The target is human protein Hikeshi (HIKESHI).

Target sequence: MFGCLVAGRLVQTAAQQVAEDKFVFDLPDYESINHVVVFMLGTIPFPEGMGGSVYFSYPDSNGMPVWQLLGFVTNGKPSAIFKISGLKSGEGSQHPFGAMNIVRTPSVAQIGISVELLDSMAQQTPVGNAAVSSVDSFTQFTQKMLDNFYNFASSFAVSQAQMTPSPSEMFIPANVVLKWYENFQRRLAQNPLFW

Starting binder sequence: SPIQEEFEKLMERAEYHFEFAELYYELGDKEYALLYFEFAARIFRKAAELAKKNNDPESYKEAIEYAEEAQKYAEEIQKELEK

Backbone model:
């Protein structure tokens, strides 16, 4: 399960699953977006030897989708911030979202996540201009926010015996995201530097 | 030759990952630095395997030396993250 966050917008936690191993988030009004955050929800790890390749898709001057590899999320790097403000020129990356993910609304960009073997991920080279310094204030705040969410949501994880017909799945109560959001906003209002 | 071209492409890809790992390390992202050093080591070892199959000991030695360097950096960063 994945989340996607853009500054000034509600966090997205309900990716469209377009294949067993492929997930998409829509980003309307993509030209106003400078950074995107992609992260794993909860404590459910990737299977051993697997991770997620993260792509950004936007329409070119002809309205055709251009896909660029931003980077990766893995069990060792469960959240990442990518700069997308400079990613609107040149040829796209090779990508696994071919015709099944053709953008239908030209003004909407997408974040695509493909669950793949680490060996396959290593064969890919991300665009270099998506890298973000972890020392700037925005990056530090965003990372702390994600850490806070991860720890909060994990404290509400329930055993499979309590919740599920599928013993391999972990669940969180539906309102945990809202509880986290309200708590984080309250703390931030009391002390903007509490992170 | 096609085999030499494949070897060179693998080496270039691994070097890209190695340099990206160094970039992320300088930017303070040790988790990404670790990931990209590990990716570099994986691809250098694939290049070494190709050189070995092609009976090219000089290319094998070059690729293995780079793979071991990348792995050494990854191990050092892993220790930093465990503290």
């Amino acid at each position: 399960m994945f989340g996607c966050l853009v500054a000034g917008r509600l966090v997205q936690t309900a990716a469209q699953q377009v294949a067993e191993d492929k997930f998409v988030f829509d980003l309307p009004d993509y030209e106003s977006i400078n950074h995107v955050v992609v992260f794993m929800l909860g404590t459910i790890p990737f299977p051993e030897g697997m991770g997620g390749s993260v792509y950004f898709s936007y329409p070119d001057s002809n309205g055709m989708p251009v896909w660029q590899l931003l980077g990766f999320v893995t069990n060792g790097k469960p959240s990442a911030i990518f700069k997308i403000s400079g990613l609107k020129s040149g040829e796209g990356s090779q990508h696994p979202f071919g015709a099944m993910n053709i953008v239908r609304t030209p003004s909407v960009a997408q974040i695509g996540i493909s669950v793949e073997l680490l060996d396959s991920m290593a064969q890919q080279t991300p665009v270099g201009n998506a890298a973000v310094s972890s020392v700037d204030s925005f990056t530090q705040f965003t990372q702390k926010m994600l850490d806070n969410f991860y720890n909060f949501a994990s404290s509400f994880a329930v055993s499979q015996a309590q919740m599920t017909p599928s013993p391999s799945e972990m669940f969180i109560p539906a309102n945990v995201v809202l509880k986290w959001y309200e708590n984080f906003q309250r703390r931030l209002a009391q002390n903007p530097l509490f992170w | 030759s096609p085999i030499q071209e494949e070897f060179e492409k693998l080496m270039e890809r691994a070097e890209y990952h190695f340099e990206f790992a160094e970039l992320y390390y300088e930017l303070g992202d040790k988790e990404y630095a670790l990931l990209y050093f590990e990716f570099a080591a994986r691809i250098f070892r694939k290049a070494a395997e190709l050189a070995k199959k092609n009976n090219d000991p000089e290319s094998y030695k070059e690729a293995i030396e780079y793979a071991e360097e990348a792995q050494k950096y990854a191990e050092e960063i892993q220790k930093e993250l465990e503290k």

Every structure and binding outcome described here is predicted by computation, and none has been measured.

What happens when the binder takes Y16→T in its first helix and K46→N in its second? The predicted effect is neutral, so the starting design remains the parent sequence, on which the next round builds. Binder Y16 lies against target T125 and hydrogen bonds to the backbone of target P126, whereas the short threonine only grazes T125. Binder position 46 skims target Q123 either way. Binder H17 and F20 lose packing, but L23 and Y24 gain contacts with target A131, V132 and V135, which may compensate.

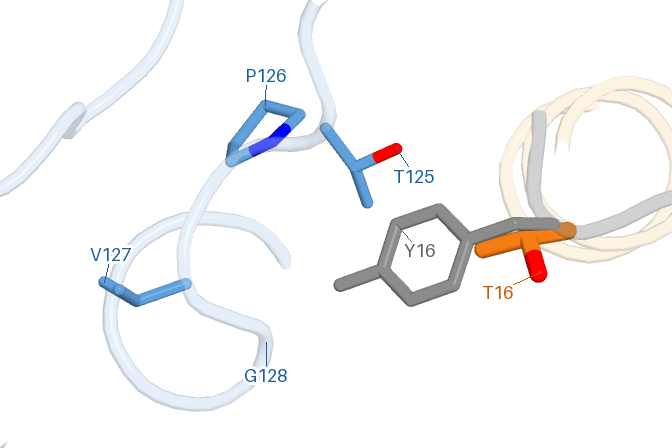
Y16→T is shown near target T125, P126, V127 and G128, with the old side chain gray, the new one orange and the target's residues blue. These views use one predicted model apiece and draw its polar contacts as dashes; the text counts only contacts that most of the models share.

Does pairing L23→K with K30→P make a difference? The calculation sees little change, and neither mutation is kept. Binder L23 only brushes target A131, and the lysine similarly brushes target G128 and A131. Binder position 30 has no lasting contact before or after, so there seems to be little at stake at either site.

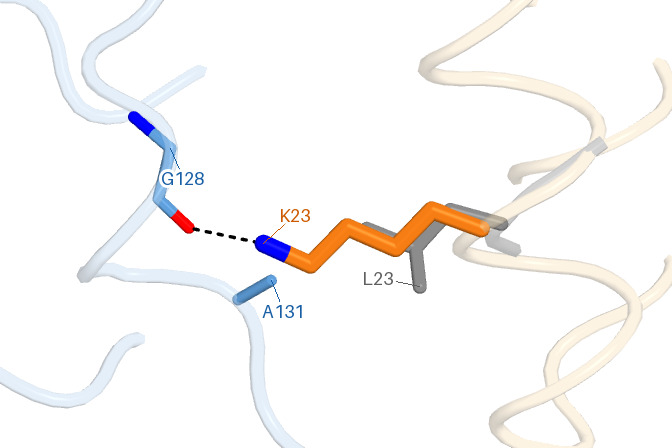
The binder's L23→K is shown beside target G128 and A131.

What about H17→N on its own? This is a poorer predicted binder, and the parent sequence stands. Binder H17, in the first helix, hydrogen bonds to the backbone of target A122 and Q124 while resting against T125. With asparagine, the binder cannot be placed reliably on the target. Asparagine can also form hydrogen bonds, so the likely lesson is that histidine's reach and ring shape matter here.

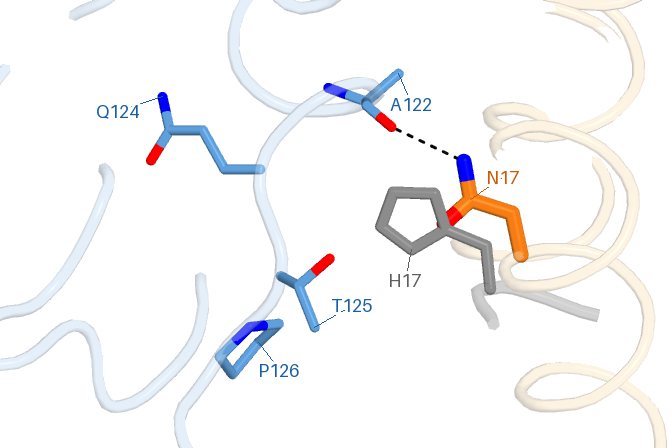
The binder's H17→N is shown with target A122, Q124, T125 and P126.

How does L23→K fare when its partner is E49→Q, in the second helix? The predicted effect is positive, and both mutations enter the parent sequence. The contacts do not explain it: binder position 23 gives up its faint touch on target A131, and position 49 has no consistent contact in either form. The pair shifts the binder's net charge in the positive direction, which could matter, but neither mutation can be credited alone.

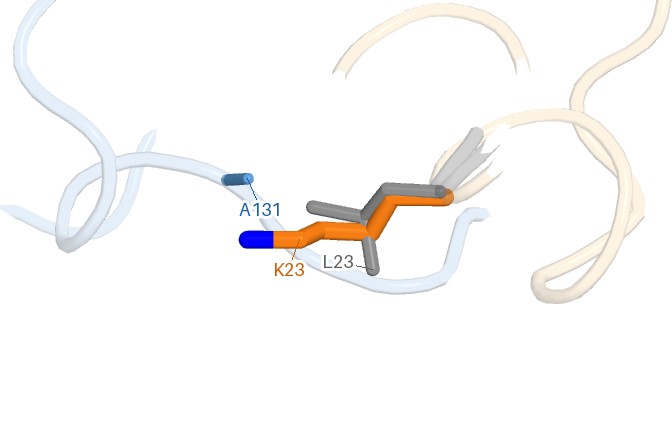
The binder's L23→K is shown next to target A131.

Can two leucines be shortened, with L27→T and L35→V? The pair is strongly disfavored by the calculation and is dropped. Binder L27, at the end of the first helix, meets target S133 through packing and a backbone hydrogen bond, while binder L35, in the second, sits on target F72 and T74. The mutant has no dependable placement. Both replacements are shorter and branch near the backbone, so they may cost helix stability as well as nonpolar contact.

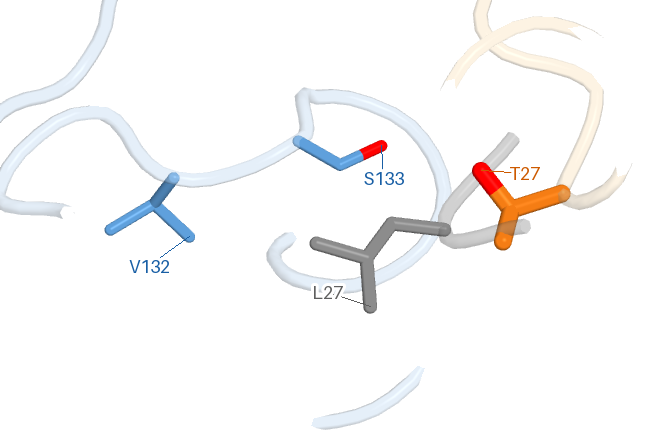
The binder's L27→T is shown with target V132 and S133.

What if one side chain grows and another shrinks, with Y16→W and I43→V? Predicted binding stays about level, and the parent sequence is unchanged. Binder W16 still leans on target T125 but lacks tyrosine's hydrogen bond to P126. In the binder's second helix, V43 reaches target A122 as isoleucine did. Packing is gained and lost elsewhere, apparently in balance.

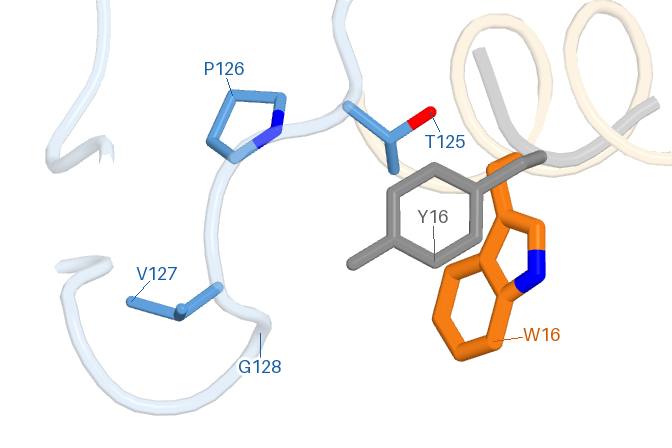
The binder's Y16→W is shown against target T125, P126, V127 and G128.

Where do K23→R, L27→M and I43→V lead together? They give a better predicted binder, which becomes the parent sequence. Binder R23 lightly touches target G128 and A131, where lysine had no lasting contact. Binder M27 spreads across target V132 as well as S133, and binder V43 stays on target A122. A long, flexible methionine plausibly suits this target loop, although the round does not separate its contribution from the others.

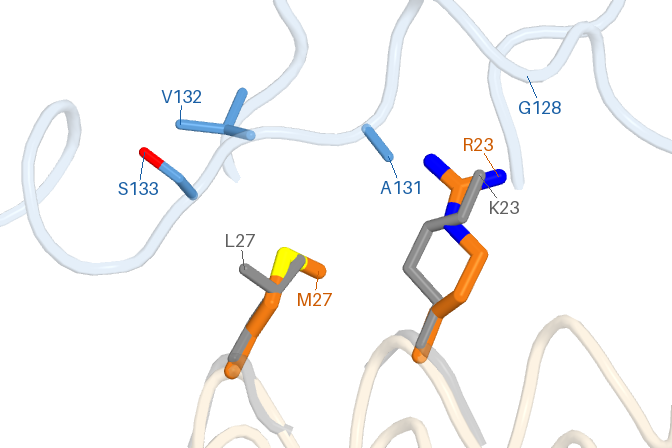
The binder's L27→M and K23→R are shown with target G128, A131, V132 and S133.

What do two larger rings on the first helix, Y16→W and F20→W, bring? The calculation has no real preference, so they are not adopted. Binder W16 covers target T125 and P126 without the former hydrogen bond, and binder position 20 moves from target P126 and G128 to A131. Meanwhile binder H17, Y24 and M27 each lose packing, suggesting that the rings mostly redistribute contact.

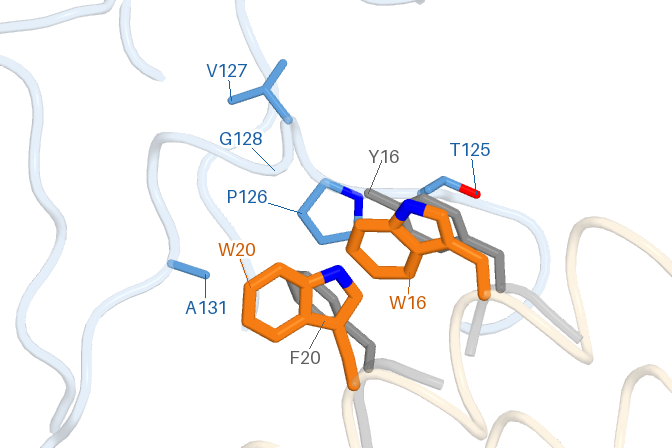
The binder's Y16→W and F20→W are shown along target T125 to G128 and A131.

And if Y16→W comes with L10→M and M27→W? The predicted effect is again neutral, leaving the parent sequence as it is. Binder W27 adds target A131 to the V132 and S133 that methionine covered, and its backbone hydrogen bonds to target S134 and V135. Possibly offsetting this, binder W16 packs against target T125 and G128 but loses the P126 bond, and binder Y24 leaves target A131. Binder position 10 loses a marginal contact with target Q123.

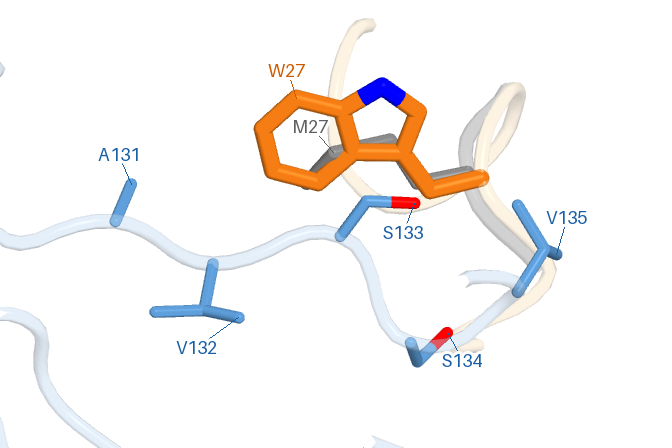
The binder's M27→W is shown with target A131 through V135.

How does the second helix respond to Y36→W alone? The predicted effect is strongly negative, and tyrosine stays. Either ring contacts target F72 and P126, so the local partners do not explain the drop. Across the binder, however, Y16 and F20 lose their hold on target P126, and H17 its packing on target T125, while new contacts form at target A131 and V132. The bulkier ring may disturb how the first helix meets this loop.

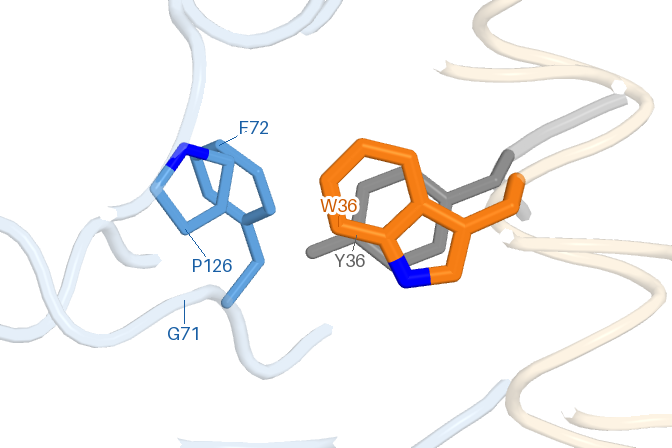
The binder's Y36→W is shown near target G71, F72 and P126.

What comes of Y16→H, F20→W and Q49→E? This is about as good a predicted binder as the parent sequence, which is retained. Binder H16 keeps target T125 but not the bond to P126. Binder W20 makes no sustained contact where phenylalanine met target P126 and G128, and binder position 49 remains off the interface. Binder R42 gains target L118, but H17 and M27 lose contacts, so the even result is hard to explain.

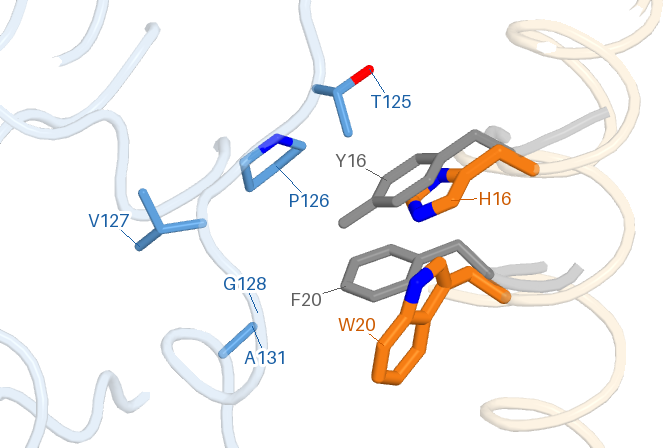
The binder's F20→W and Y16→H are shown with target T125 to G128 and A131.

What happens when Y16→W, F20→W, M27→W and K30→E arrive at once? The combination is favored by the calculation and becomes the parent sequence. Binder W16 lies on target T125 and P126, giving up the hydrogen bond. Binder W20 keeps target G128 and trades P126 for A131, while binder W27 extends from target V132 and S133 to A131, which binder Y24 no longer contacts. The broad rings may work together to cover the loop's small residues. Binder position 30 still has no regular partner, but its charge reversal could also contribute.

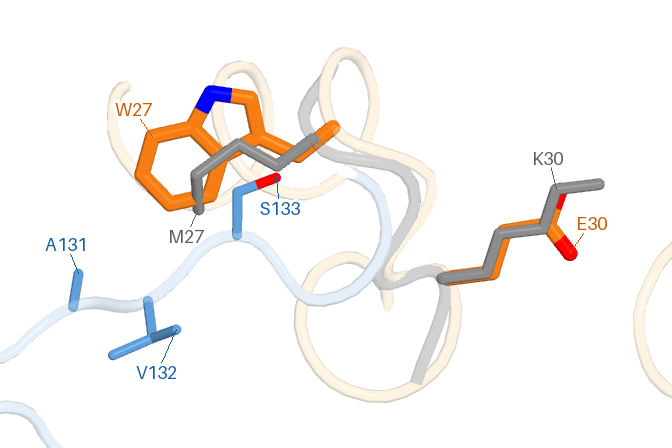
The binder's M27→W and K30→E are shown with target A131, V132 and S133.

Can the second helix take the smaller side chains of F39→L, R42→T and K46→S? The result is a far poorer predicted binder and is discarded. Binder F39 nestles among target F72, L118, M121 and A122. Binder R42 forms a salt bridge with target D119 and touches A122, while binder K46 grazes target Q123. No trustworthy pose emerges for the mutant. Underfilling the hydrophobic patch and removing the charge pair are both plausible causes.

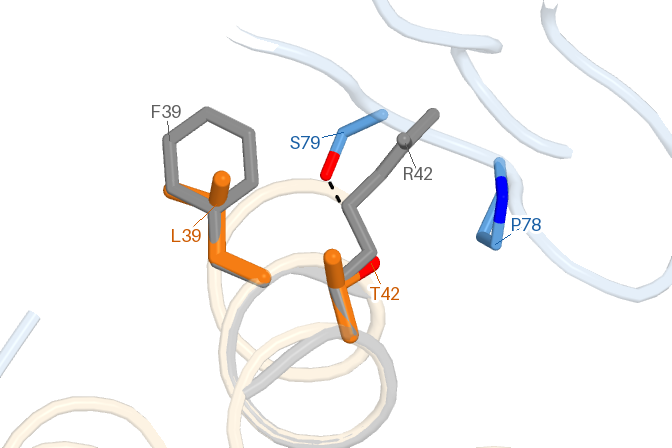
The binder's F39→L and R42→T are shown near target P78 and S79, with the old binder laid onto the new pose.

What is the effect of W27→K with R42→V? The calculation strongly disfavors them, so neither is carried forward. Binder K27 retains only target S133, losing A131 and V132. Binder V42 touches target D119 and A122 but cannot form the salt bridge. Binder H17 and W20 also lose contacts, and new ones at target S133 and S134 apparently do not compensate. Either mutation, or both, could be responsible.

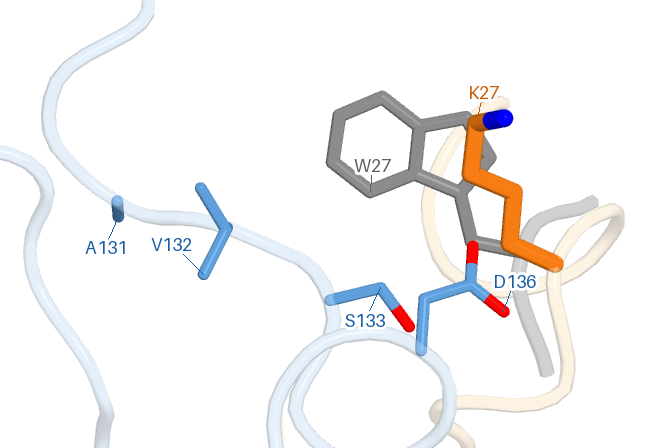
The binder's W27→K is shown with target A131, V132, S133 and D136.

The best design overall comes from the round that combined three tryptophans with K30→E. It is a far better predicted binder than the start, with a confidently modelled interface, and carries Y16→W, F20→W, L23→R, L27→W, K30→E, I43→V and E49→Q.

Final binder sequence: SPIQEEFEKLMERAEWHFEWAERYYEWGDEEYALLYFEFAARVFRKAAQLAKKNNDPESYKEAIEYAEEAQKYAEEIQKELEK

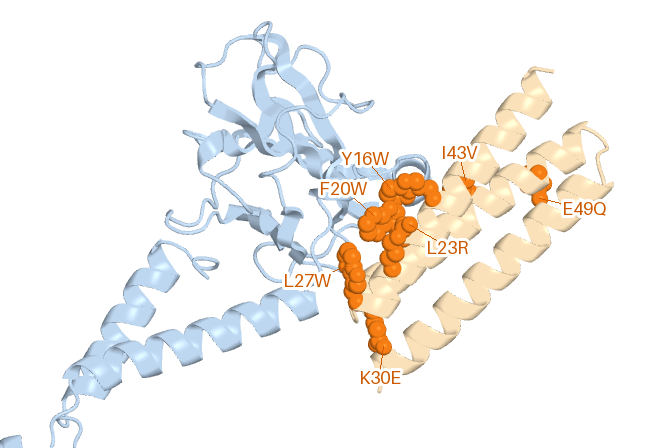
The final complex is shown with the target pale blue, the binder pale orange and the side chains that differ from the start as orange spheres.

What, then, does Hikeshi want from a binder? On the binder's first helix, the predictions favor histidine at 17, bonding to the target backbone, and broad aromatic rings at 16, 20 and 27 along target T125 to S133. Those tryptophans were favored only as a full set alongside E30. On the second helix, they favor keeping L35, Y36 and F39 around target F72 and the neighboring hydrophobic surface, with R42 facing target D119 and valine or isoleucine at 43 on target A122. Binder R13, D29 and Y32 also hold target Q123, K77 and F72, respectively, though they were never varied.

The clearest things to avoid are asparagine at binder position 17 and tryptophan at 36, each disfavored alone. The predictions also argue against threonine or lysine at 27 and smaller side chains at 35, 39 and 42, though that evidence comes only from combined mutations.